# Substitutions in a nanobody against UbiE_1

The target was the UbiE_1 protein: MLPQPPPSIEIEFTERCDREHARVCGDSRPPRLLQRLGAWRDARLVRHALKVAGEPGLVLDLACGSGRFWPVLAEHVNRVILASDHSQPMLDHARTHHPGTLLKRVKTFQGSAFSIGLSANAVDCIFCLELFRHVRCGEVRSILLREFHRVSRDTVIVSVSAGTPVEDEFRRAGFKILNYQEFLPGSRLRCVYVLRKRG

The starting nanobody, numbered sequentially along its chain: EVQLVESGGGLVQAGGSLRLSCAASGFDLEDNLTYWYRQAPGKEREWVAAIDFEDYTRYADSVKGRFTISRDNSKNTVYLQMNSLKPEDTAVYYCNVIDFTGRGRATHYWGQGTQVTVSS

A model of the two together, with the target as the first chain:
Amino acid sequence: MLPQPPPSIEIEFTERCDREHARVCGDSRPPRLLQRLGAWRDARLVRHALKVAGEPGLVLDLACGSGRFWPVLAEHVNRVILASDHSQPMLDHARTHHPGTLLKRVKTFQGSAFSIGLSANAVDCIFCLELFRHVRCGEVRSILLREFHRVSRDTVIVSVSAGTPVEDEFRRAGFKILNYQEFLPGSRLRCVYVLRKRG
Amino acid sequence: EVQLVESGGGLVQAGGSLRLSCAASGFDLEDNLTYWYRQAPGKEREWVAAIDFEDYTRYADSVKGRFTISRDNSKNTVYLQMNSLKPEDTAVYYCNVIDFTGRGRATHYWGQGTQVTVSS
């Protein structure tokens, strides 16, 4: 049995998401044009990643926070979204900030990314665009990747920060790399990987 | 009280058919994820099929085209229709339901399993 990672990583991620949400909804916001351009870019990157993943029908939005990606995940009419976060208050918040028509296709549950609380092969794709990139210890990343491998029956979509040597980690965890994409071309500050389970 | 009860297993000749049932009481299957798993002696439990709360179905490659999962909400029952059975389909078949409450952790229910034996 692998050691459990300290819960502080999930707490720090949640606190950062809370600060980001307050910044977006507060009185000190970036210009709306820049906000819309960033959201458009993120949606385009996510659409591409989902296409490369084979347009998965049942997706887990892991460490979903406010459900920022639910609208783009739901663009395909047949896609069903499971969404988890370790913070129940964050899940409650997310459910009050999305249209009821979208929420009919979303089921939320509280859970740790390190012990997802779903059966083996329970989803087509794990989508974890925020939490994984903040994990700086390779052993902790390996724990996450093993859990992703167990729960997904096909694909995983994650992002990483620049300089994180992850590709061998993906292969050791039983994934092949289908795609790599930079958030800002040429910058290499943040990258999205699409992985497929080898077995 | 919450229960899942599988039924419909048995002995069948290769090429034959069986229909497994998973009847739920104490909660509704309509808004939940239901899975069939199977476990042959000496092997790890493997996923077989799934039906989600939008009625979309998924199958393991080894059974695709031969097995069909379905749900009858009026009877609160999920079925696994198994056609063209092969000796390698011999296993104990388990029904698993993941029930979402909207708060807290997802709840997992497992049946006790039903034996399927396919003779050559």
């Amino acid at each position: 049995m692998l050691p459990q990672p300290p819960p502080s990583i999930e707490i720090e991620f949640t606190e950062r998401c809370d600060r980001e949400h307050a910044r977006v909804c507060g009185d000190s916001r970036p210009p709306r044009l820049l906000q819309r351009l960033g959201a458009w870019r993120d949606a385009r990157l996510v659409r591409h990643a989902l296409k490369v993943a084979g347009e998965p029908g049942l997706v887990l939005d892991l460490a979903c926070g406010s459900g920022r990606f639910w609208p783009v995940l739901a663009e395909h009419v047949n896609r069903v979204i499971l969404a988890s976060d370790h913070s129940q208050p964050m899940l409650d918040h997310a459910r009050t900030h999305h249209p009821g028509t979208l929420l009919k296709r979303v089921k939320t549950f509280q859970g740790s990314a390190f012990s997802i609380g779903l059966s083996a092969n329970a989803v087509d794709c794990i989508f974890c665009l925020e939490l994984f990139r903040h994990v700086r210890c390779g052993e902790v990343r390996s724990i996450l990747l093993r859990e992703f491998h167990r729960v997904s029956r096909d694909t995983v979509i994650v992002s990483v920060s620049a300089g994180t040597p992850v590709e061998d980690e993906f292969r050791r965890a039983g994934f092949k790399i289908l795609n790599y994409q930079e958030f800002l071309p040429g910058s290499r500050l943040r990258c999205v990987y699409v992985l497929r389970k080898r077995g | 009280e919450v229960q899942l009860v599988e039924s419909g297993g048995g002995l069948v000749q290769a090429g034959g058919s069986l229909r497994l049932s998973c009847a739920a009481s104490g909660f509704d299957l309509e808004d939940n994820l239901t899975y069939w798993y199977r476990q042959a002696p000496g092997k790890e439990r493997e996923w077989v099929a799934a039906i989600d709360f939008e009625d979309y179905t998924r199958y393991a490659d080894s059974v695709k085209g031969r097995f069909t999962i379905s749900r009858d909400n009026s009877k609160n029952t999920v079925y696994l229709q198994m056609n063209s059975l092969k000796p390698e389909d011999t296993a104990v078949y388990y029904c698993n339901v993941i029930d979402f409450t909207g708060r807290g952790r997802a709840t997992h229910y497992w049946g006790q399993g039903t034996q399927v034996t396919v003779s050559s």

Every structure and every effect on binding described here came from computation, not experiment.

1. The first design made G104S in the binder's CDR3 loop, where the glycine backbone hydrogen-bonded to target Q88 and to the backbone of target Q110. Here G104S sharply lowered predicted binding, and the starting design remained the running best. The variant could not be placed reliably on the target. Serine can make the same backbone bonds, so the old contacts alone did not explain the loss.

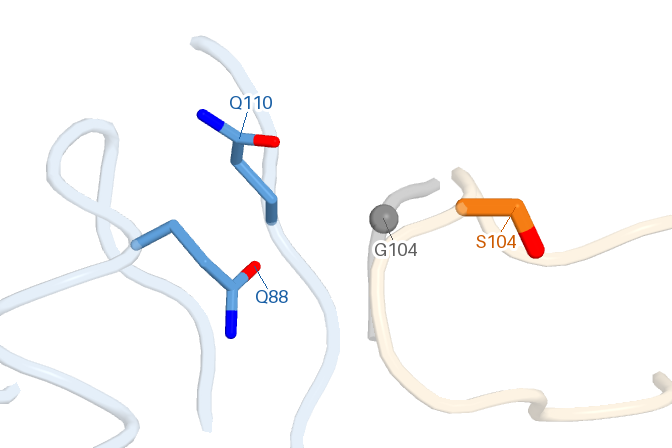
G104S beside target Q88 and Q110, with the old residue in gray, the new one in orange and the target in blue. These views use one predicted model apiece and draw its polar contacts as dashes; the text follows the consensus of the predictions, so the two can differ.

2. F100Y and A106I came together in CDR3. F100 had rested against the target strand residues L82, K107 and F109, and A106 against F109. Compared with the running best, the computed outcome was strongly negative for binding. Y100 kept L82 and K107 but lost F109, which I106 still touched. Binder I98 also lost target L118, and binder R103 lost target Q88 and D92. Extra bulk at either position may have shifted the loop, and neither substitution was kept.

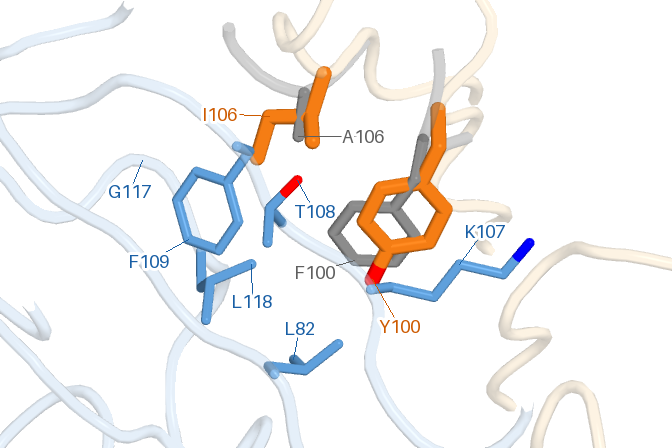
F100Y and A106I with target L82, K107, F109 and L118.

3. R105A shortened a binder CDR3 arginine that only grazed target Q110. The variant's predicted affinity seemed about the same as that of the running best, which stayed in place. Alanine grazed Q110 too, suggesting that the long, charged side chain had contributed little.

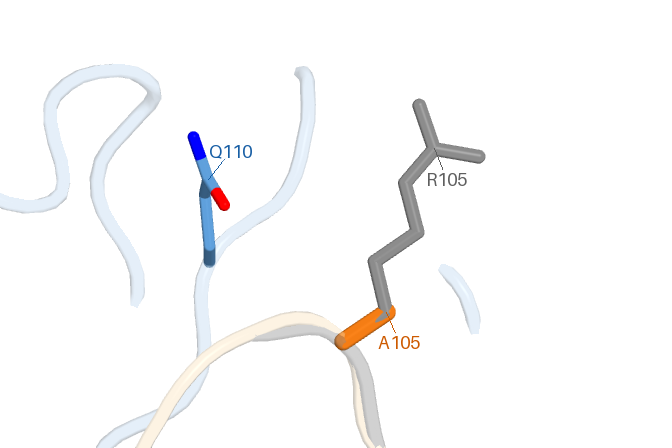
Binder R105A near target Q110.

4. This design paired N96E with F100Y in CDR3. N96 had hydrogen-bonded to S119 in a target loop, while F100 lay against target L82, K107 and F109. What the pair did to modelled binding was reduce it greatly, and it was dropped. No dependable bound structure emerged. Burying a new charge or a hydroxyl could be costly, but the two effects could not be separated.

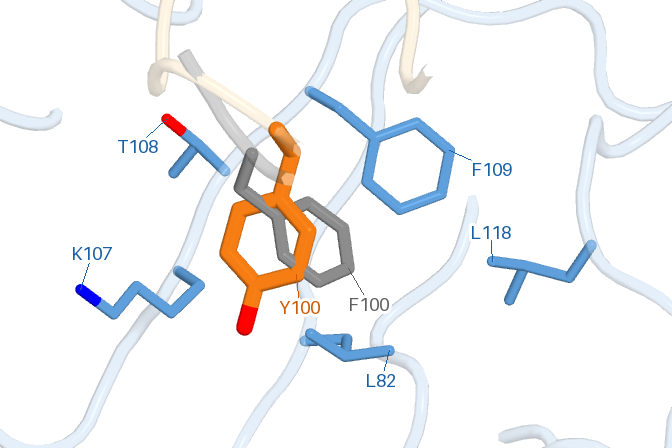
F100Y with target L82, K107, F109 and L118.

5. R103K changed a CDR3 arginine that leaned on Q88 and formed a salt bridge with D92, both in a target helix. Relative to the running best, it made a roughly equivalent binder in the prediction and was not adopted. Lysine kept the salt bridge and gave up Q88, so the positive charge probably mattered more than arginine's shape.

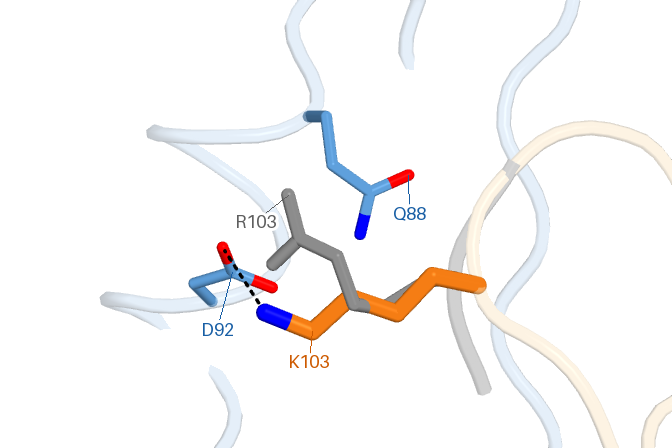
R103K beside target Q88 and D92.

6. R58Q in CDR2 was combined with F100I and R103W in CDR3. R58 had touched target G57 and R153 and paired with D124. F100 had covered target L82, K107 and F109, and R103 had met target Q88 and D92. Here the substitutions lowered predicted binding steeply and were discarded. The binding mode was uncertain, though removing both salt bridges along with an aromatic ring was a plausible cause.

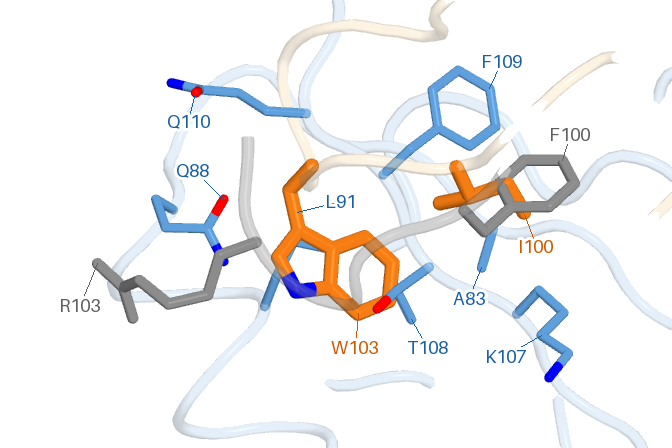
R103W and F100I, overlaid on the earlier design's pose, near target Q88, L91, K107 and F109.

7. Y56F removed the hydroxyl from a CDR2 tyrosine that lay against target loop residue N78 and hydrogen-bonded to it. The computed outcome was essentially flat for binding, leaving the running best unchanged. F56 lost the hydrogen bond but touched both N78 and target V80, and binder R58 gained contact with target L58. The added packing may have offset the lost bond.

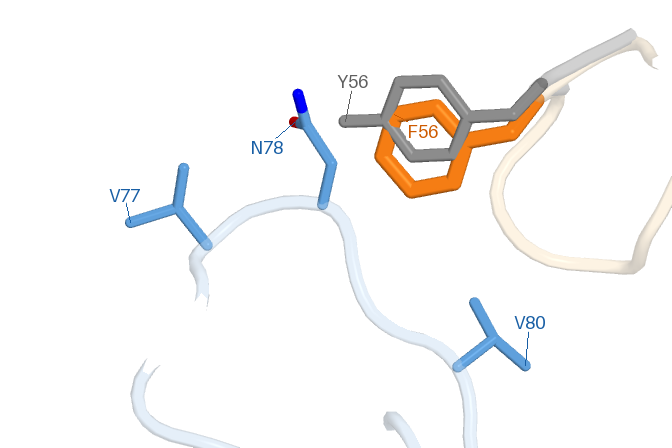
Y56F with target V77, N78 and V80.

8. R105Q put a neutral amide in place of the binder arginine that skimmed target Q110. Predicted affinity appeared level with that of the running best, and the substitution was not retained. Glutamine only brushed target F109 and Q110, which again suggested a side chain at the margin of the interface.

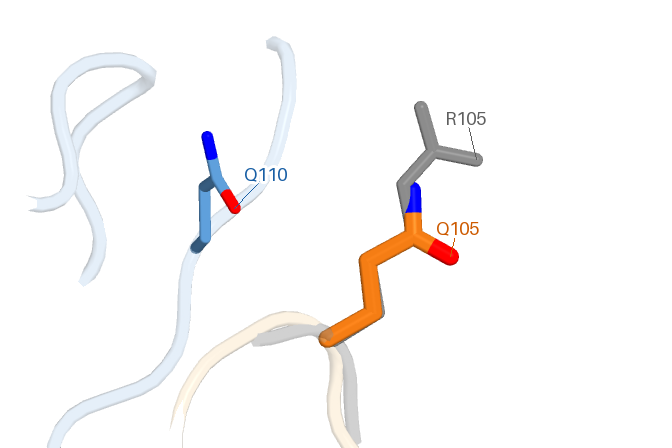
Binder R105Q near target Q110.

9. G104N and A106L enlarged two small CDR3 residues. G104 had bonded through its backbone to target Q88 and Q110, and A106 had touched target F109. What this variant did to predicted binding was improve it, and it became the running best. N104 kept the backbone bond to Q110, packed against target Q88 and L91, and hydrogen-bonded to target D92 and T108. L106 reached target L118 as well as F109. Elsewhere, binder R58 gained packing against target D124, while binder N96, I98 and F100 lost contact with target S119, L118 and F109, respectively. Asparagine may have reached polar partners that serine could not, and leucine may have filled a hydrophobic gap, but neither was tested alone.

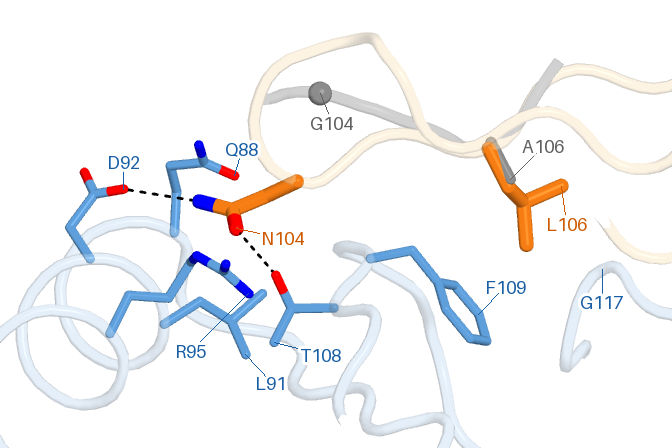
G104N and A106L, with the old binder overlaid on the new pose, among target Q88, L91, D92, T108 and F109.

10. L33H in CDR1 came with R105Y in CDR3. L33 had packed against target L82, while binder R105 made only glancing contact with target T108 and F109. Relative to the running best, the pair made a far poorer predicted binder and was set aside. The model settled on no trustworthy complex. A polar histidine may have suited the hydrophobic surface poorly, although the bulky tyrosine could also have interfered.

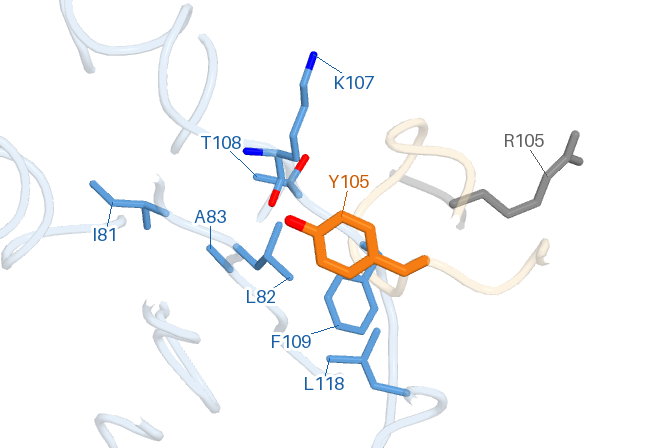
Binder R105Y, overlaid on the earlier design's pose, with target L82, K107, T108 and F109.

11. This design combined L33F, R103N and the reversion N104G. L33 had touched target L82, R103 had engaged target Q88 and D92, and N104 had linked that helix to target T108 and Q110. Here the substitutions greatly lowered modelled binding, and none was carried forward. F33 touched target L58 and L82, but N103 lost the salt bridge and scarcely reached Q88, and G104 kept only the backbone bond to Q110. Letting go of the helix was the likeliest cause, though a cost from F33 could not be excluded.

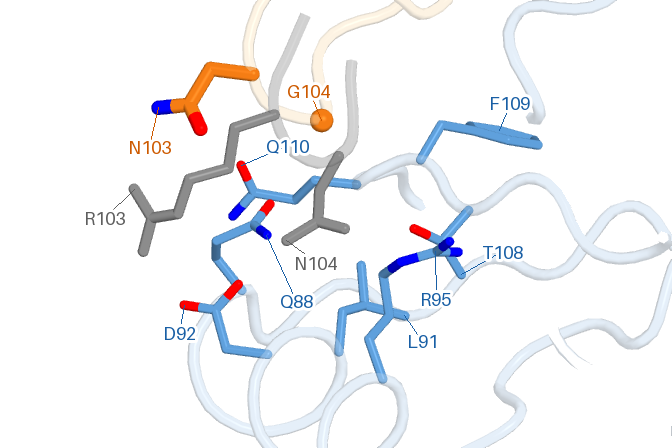
N104G and R103N with target Q88, L91, D92, T108 and Q110.

12. R58K changed the CDR2 arginine that lay against target L58 and formed a salt bridge with target D124, close to the positive charge of target R153. Against the running best, the computed outcome was about even for binding, so arginine stayed. K58 kept the salt bridge and packed against R153. Binder Y56 moved from target N78 to G57 and D124, and binder F53 lost target R105. Either positive side chain seemed able to serve D124.

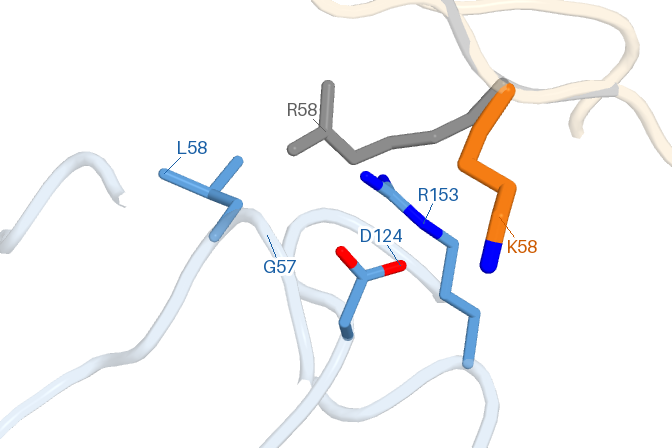
R58K among target G57, L58, D124 and R153.

13. Y56N replaced the CDR2 tyrosine that packed against and hydrogen-bonded to target N78. The variant's predicted affinity came out higher, and it became the running best. N56 gave up the ring's packing and hydrogen-bonded to the backbone of N78. Since phenylalanine had made little difference, the gain probably came from a short polar side chain fitting this loop's backbone, more than from losing the hydroxyl.

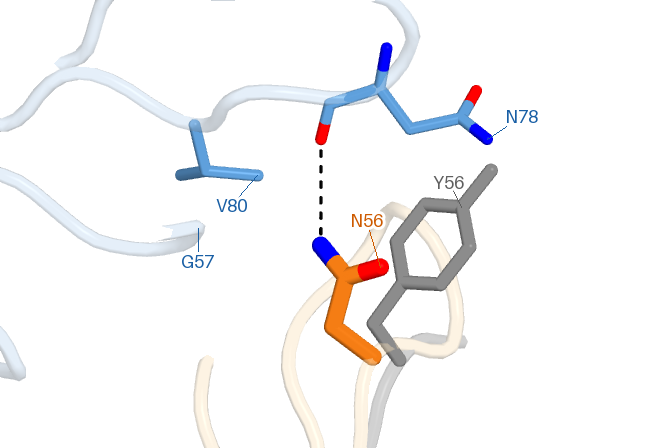
Y56N with target G57, N78 and V80.

14. Y35L in CDR1 joined E54L and R58K in CDR2. Y35 had touched target A122 and bonded to its backbone, E54 had rested on target N78 and V80, and R58 had paired with target D124 beside R153. What the three did to modelled binding was improve it, giving a new running best. L35 kept the packing without the hydrogen bond, L54 met the same partners as glutamate, and K58 held the salt bridge without the close approach of like charges. Binder N96 and I98 regained target S119 and L118, and binder L33 shifted from target L82 to L58. Leucine may have suited the nonpolar V80 better than glutamate did. R58K alone had been neutral in an earlier design, which hinted at the leucines or the combination.

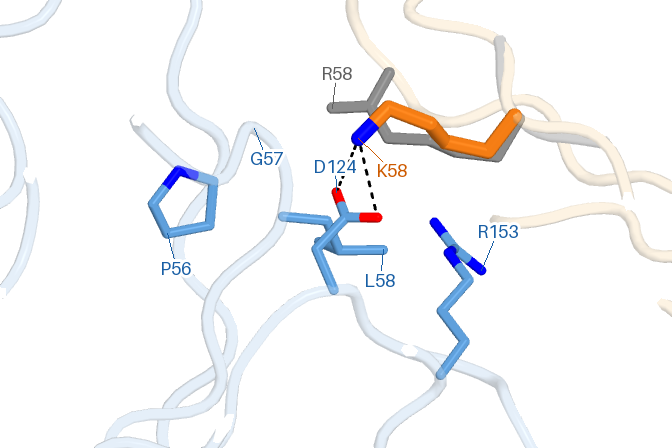
R58K with target G57, L58, D124 and R153.

15. F100Q put a polar amide where the CDR3 ring lay across target L82, K107 and F109. Relative to the running best, it made a much poorer binder in the prediction and was rejected. No reliable placement was found. As a lone substitution, it gave direct evidence that this position mattered, probably because glutamine could not replace the ring's hydrophobic packing.

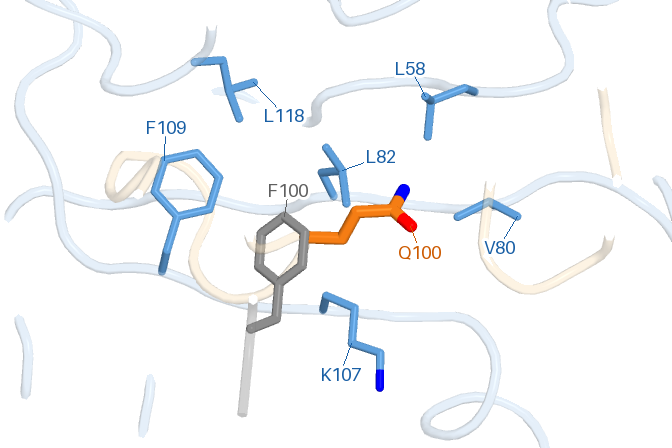
F100Q, overlaid on the earlier design's pose, near target L82, K107, F109 and L118.

16. L35I exchanged the CDR1 leucine touching target A122 for its isomer. Here the substitution kept predicted binding about steady, and leucine stayed. I35 still touched A122, while binder Y37 traded packing against target S119 for a hydrogen bond to it. The site seemed indifferent to where the side chain branched.

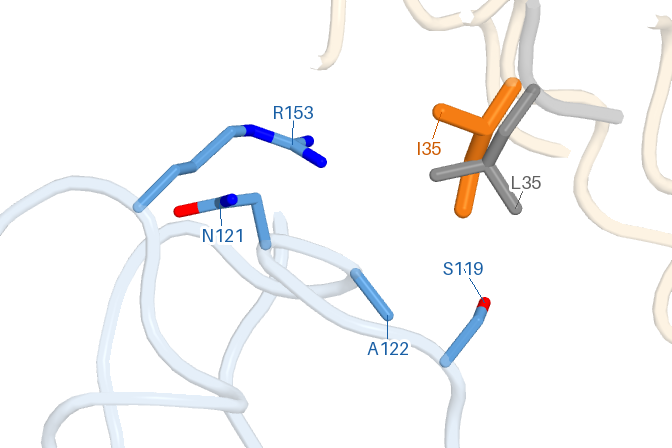
L35I with target S119, N121, A122 and R153.

17. D31W in CDR1 was paired with F100L in CDR3. D31 had only just reached target K107, whereas F100 sat against target L82, K107 and F109. The computed outcome was heavily negative for binding, and the running best stood. The bound arrangement was uncertain. Leucine may have been an inadequate substitute for a flat ring, or the large tryptophan may have obstructed the edge of the site.

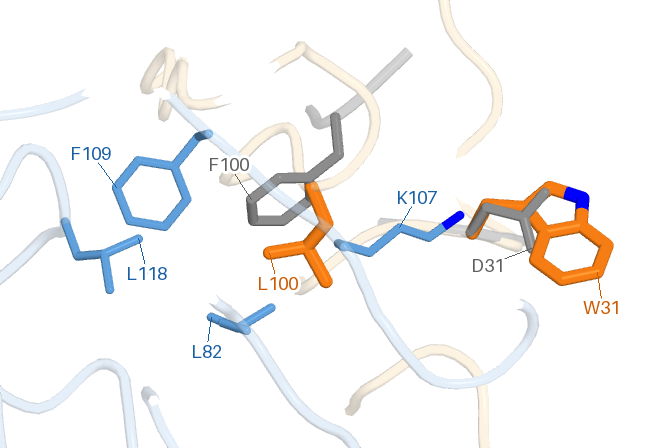
F100L and D31W, overlaid on the earlier design's pose, with target L82, K107, F109 and L118.

The best overall was design 14, which carried Y35L, E54L, Y56N, R58K, G104N and A106L. Its interface was modelled with confidence, and it was predicted to bind far better than the start.

Its sequence: EVQLVESGGGLVQAGGSLRLSCAASGFDLEDNLTLWYRQAPGKEREWVAAIDFLDNTKYADSVKGRFTISRDNSKNTVYLQMNSLKPEDTAVYYCNVIDFTGRNRLTHYWGQGTQVTVSS

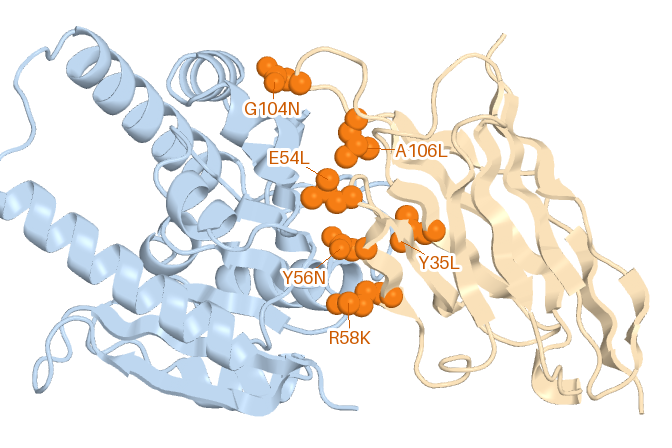
The final complex, with the target in pale blue, the binder in pale orange and the side chains that differ from the start as orange spheres.

Against this target, the predictions favored phenylalanine at binder position 100, lying over target L82, K107 and F109. Nearby, they favored asparagine at 104 together with leucine at 106, the first hydrogen-bonding to target D92, R95, T108 and Q110, and the second covering target F109, G117 and L118. They also favored designs that kept positive side chains at binder 103 and 58, facing target D92 and D124, with either arginine or lysine serving.

Around target N78 and V80, the preferred design had a short polar residue at binder 56 and a leucine at 54, and it placed an aliphatic residue at 35 against target A122. The leucines at 35 and 54 were introduced only as part of a group. Binder Y37, W47, D52, F53, I98 and H108 also lined the interface but were never varied, while binder 105 tolerated alanine or glutamine.

The predictions argued most directly against serine at binder 104 and glutamine at 100. Every other design that replaced F100, changed L33, put an acid at 96 or removed the charge at 58 or 103 also fared far worse, although each carried several substitutions. Overall, they favored keeping the aromatic contact and salt bridges intact while refining the hydrogen bonds and hydrophobic fit around them.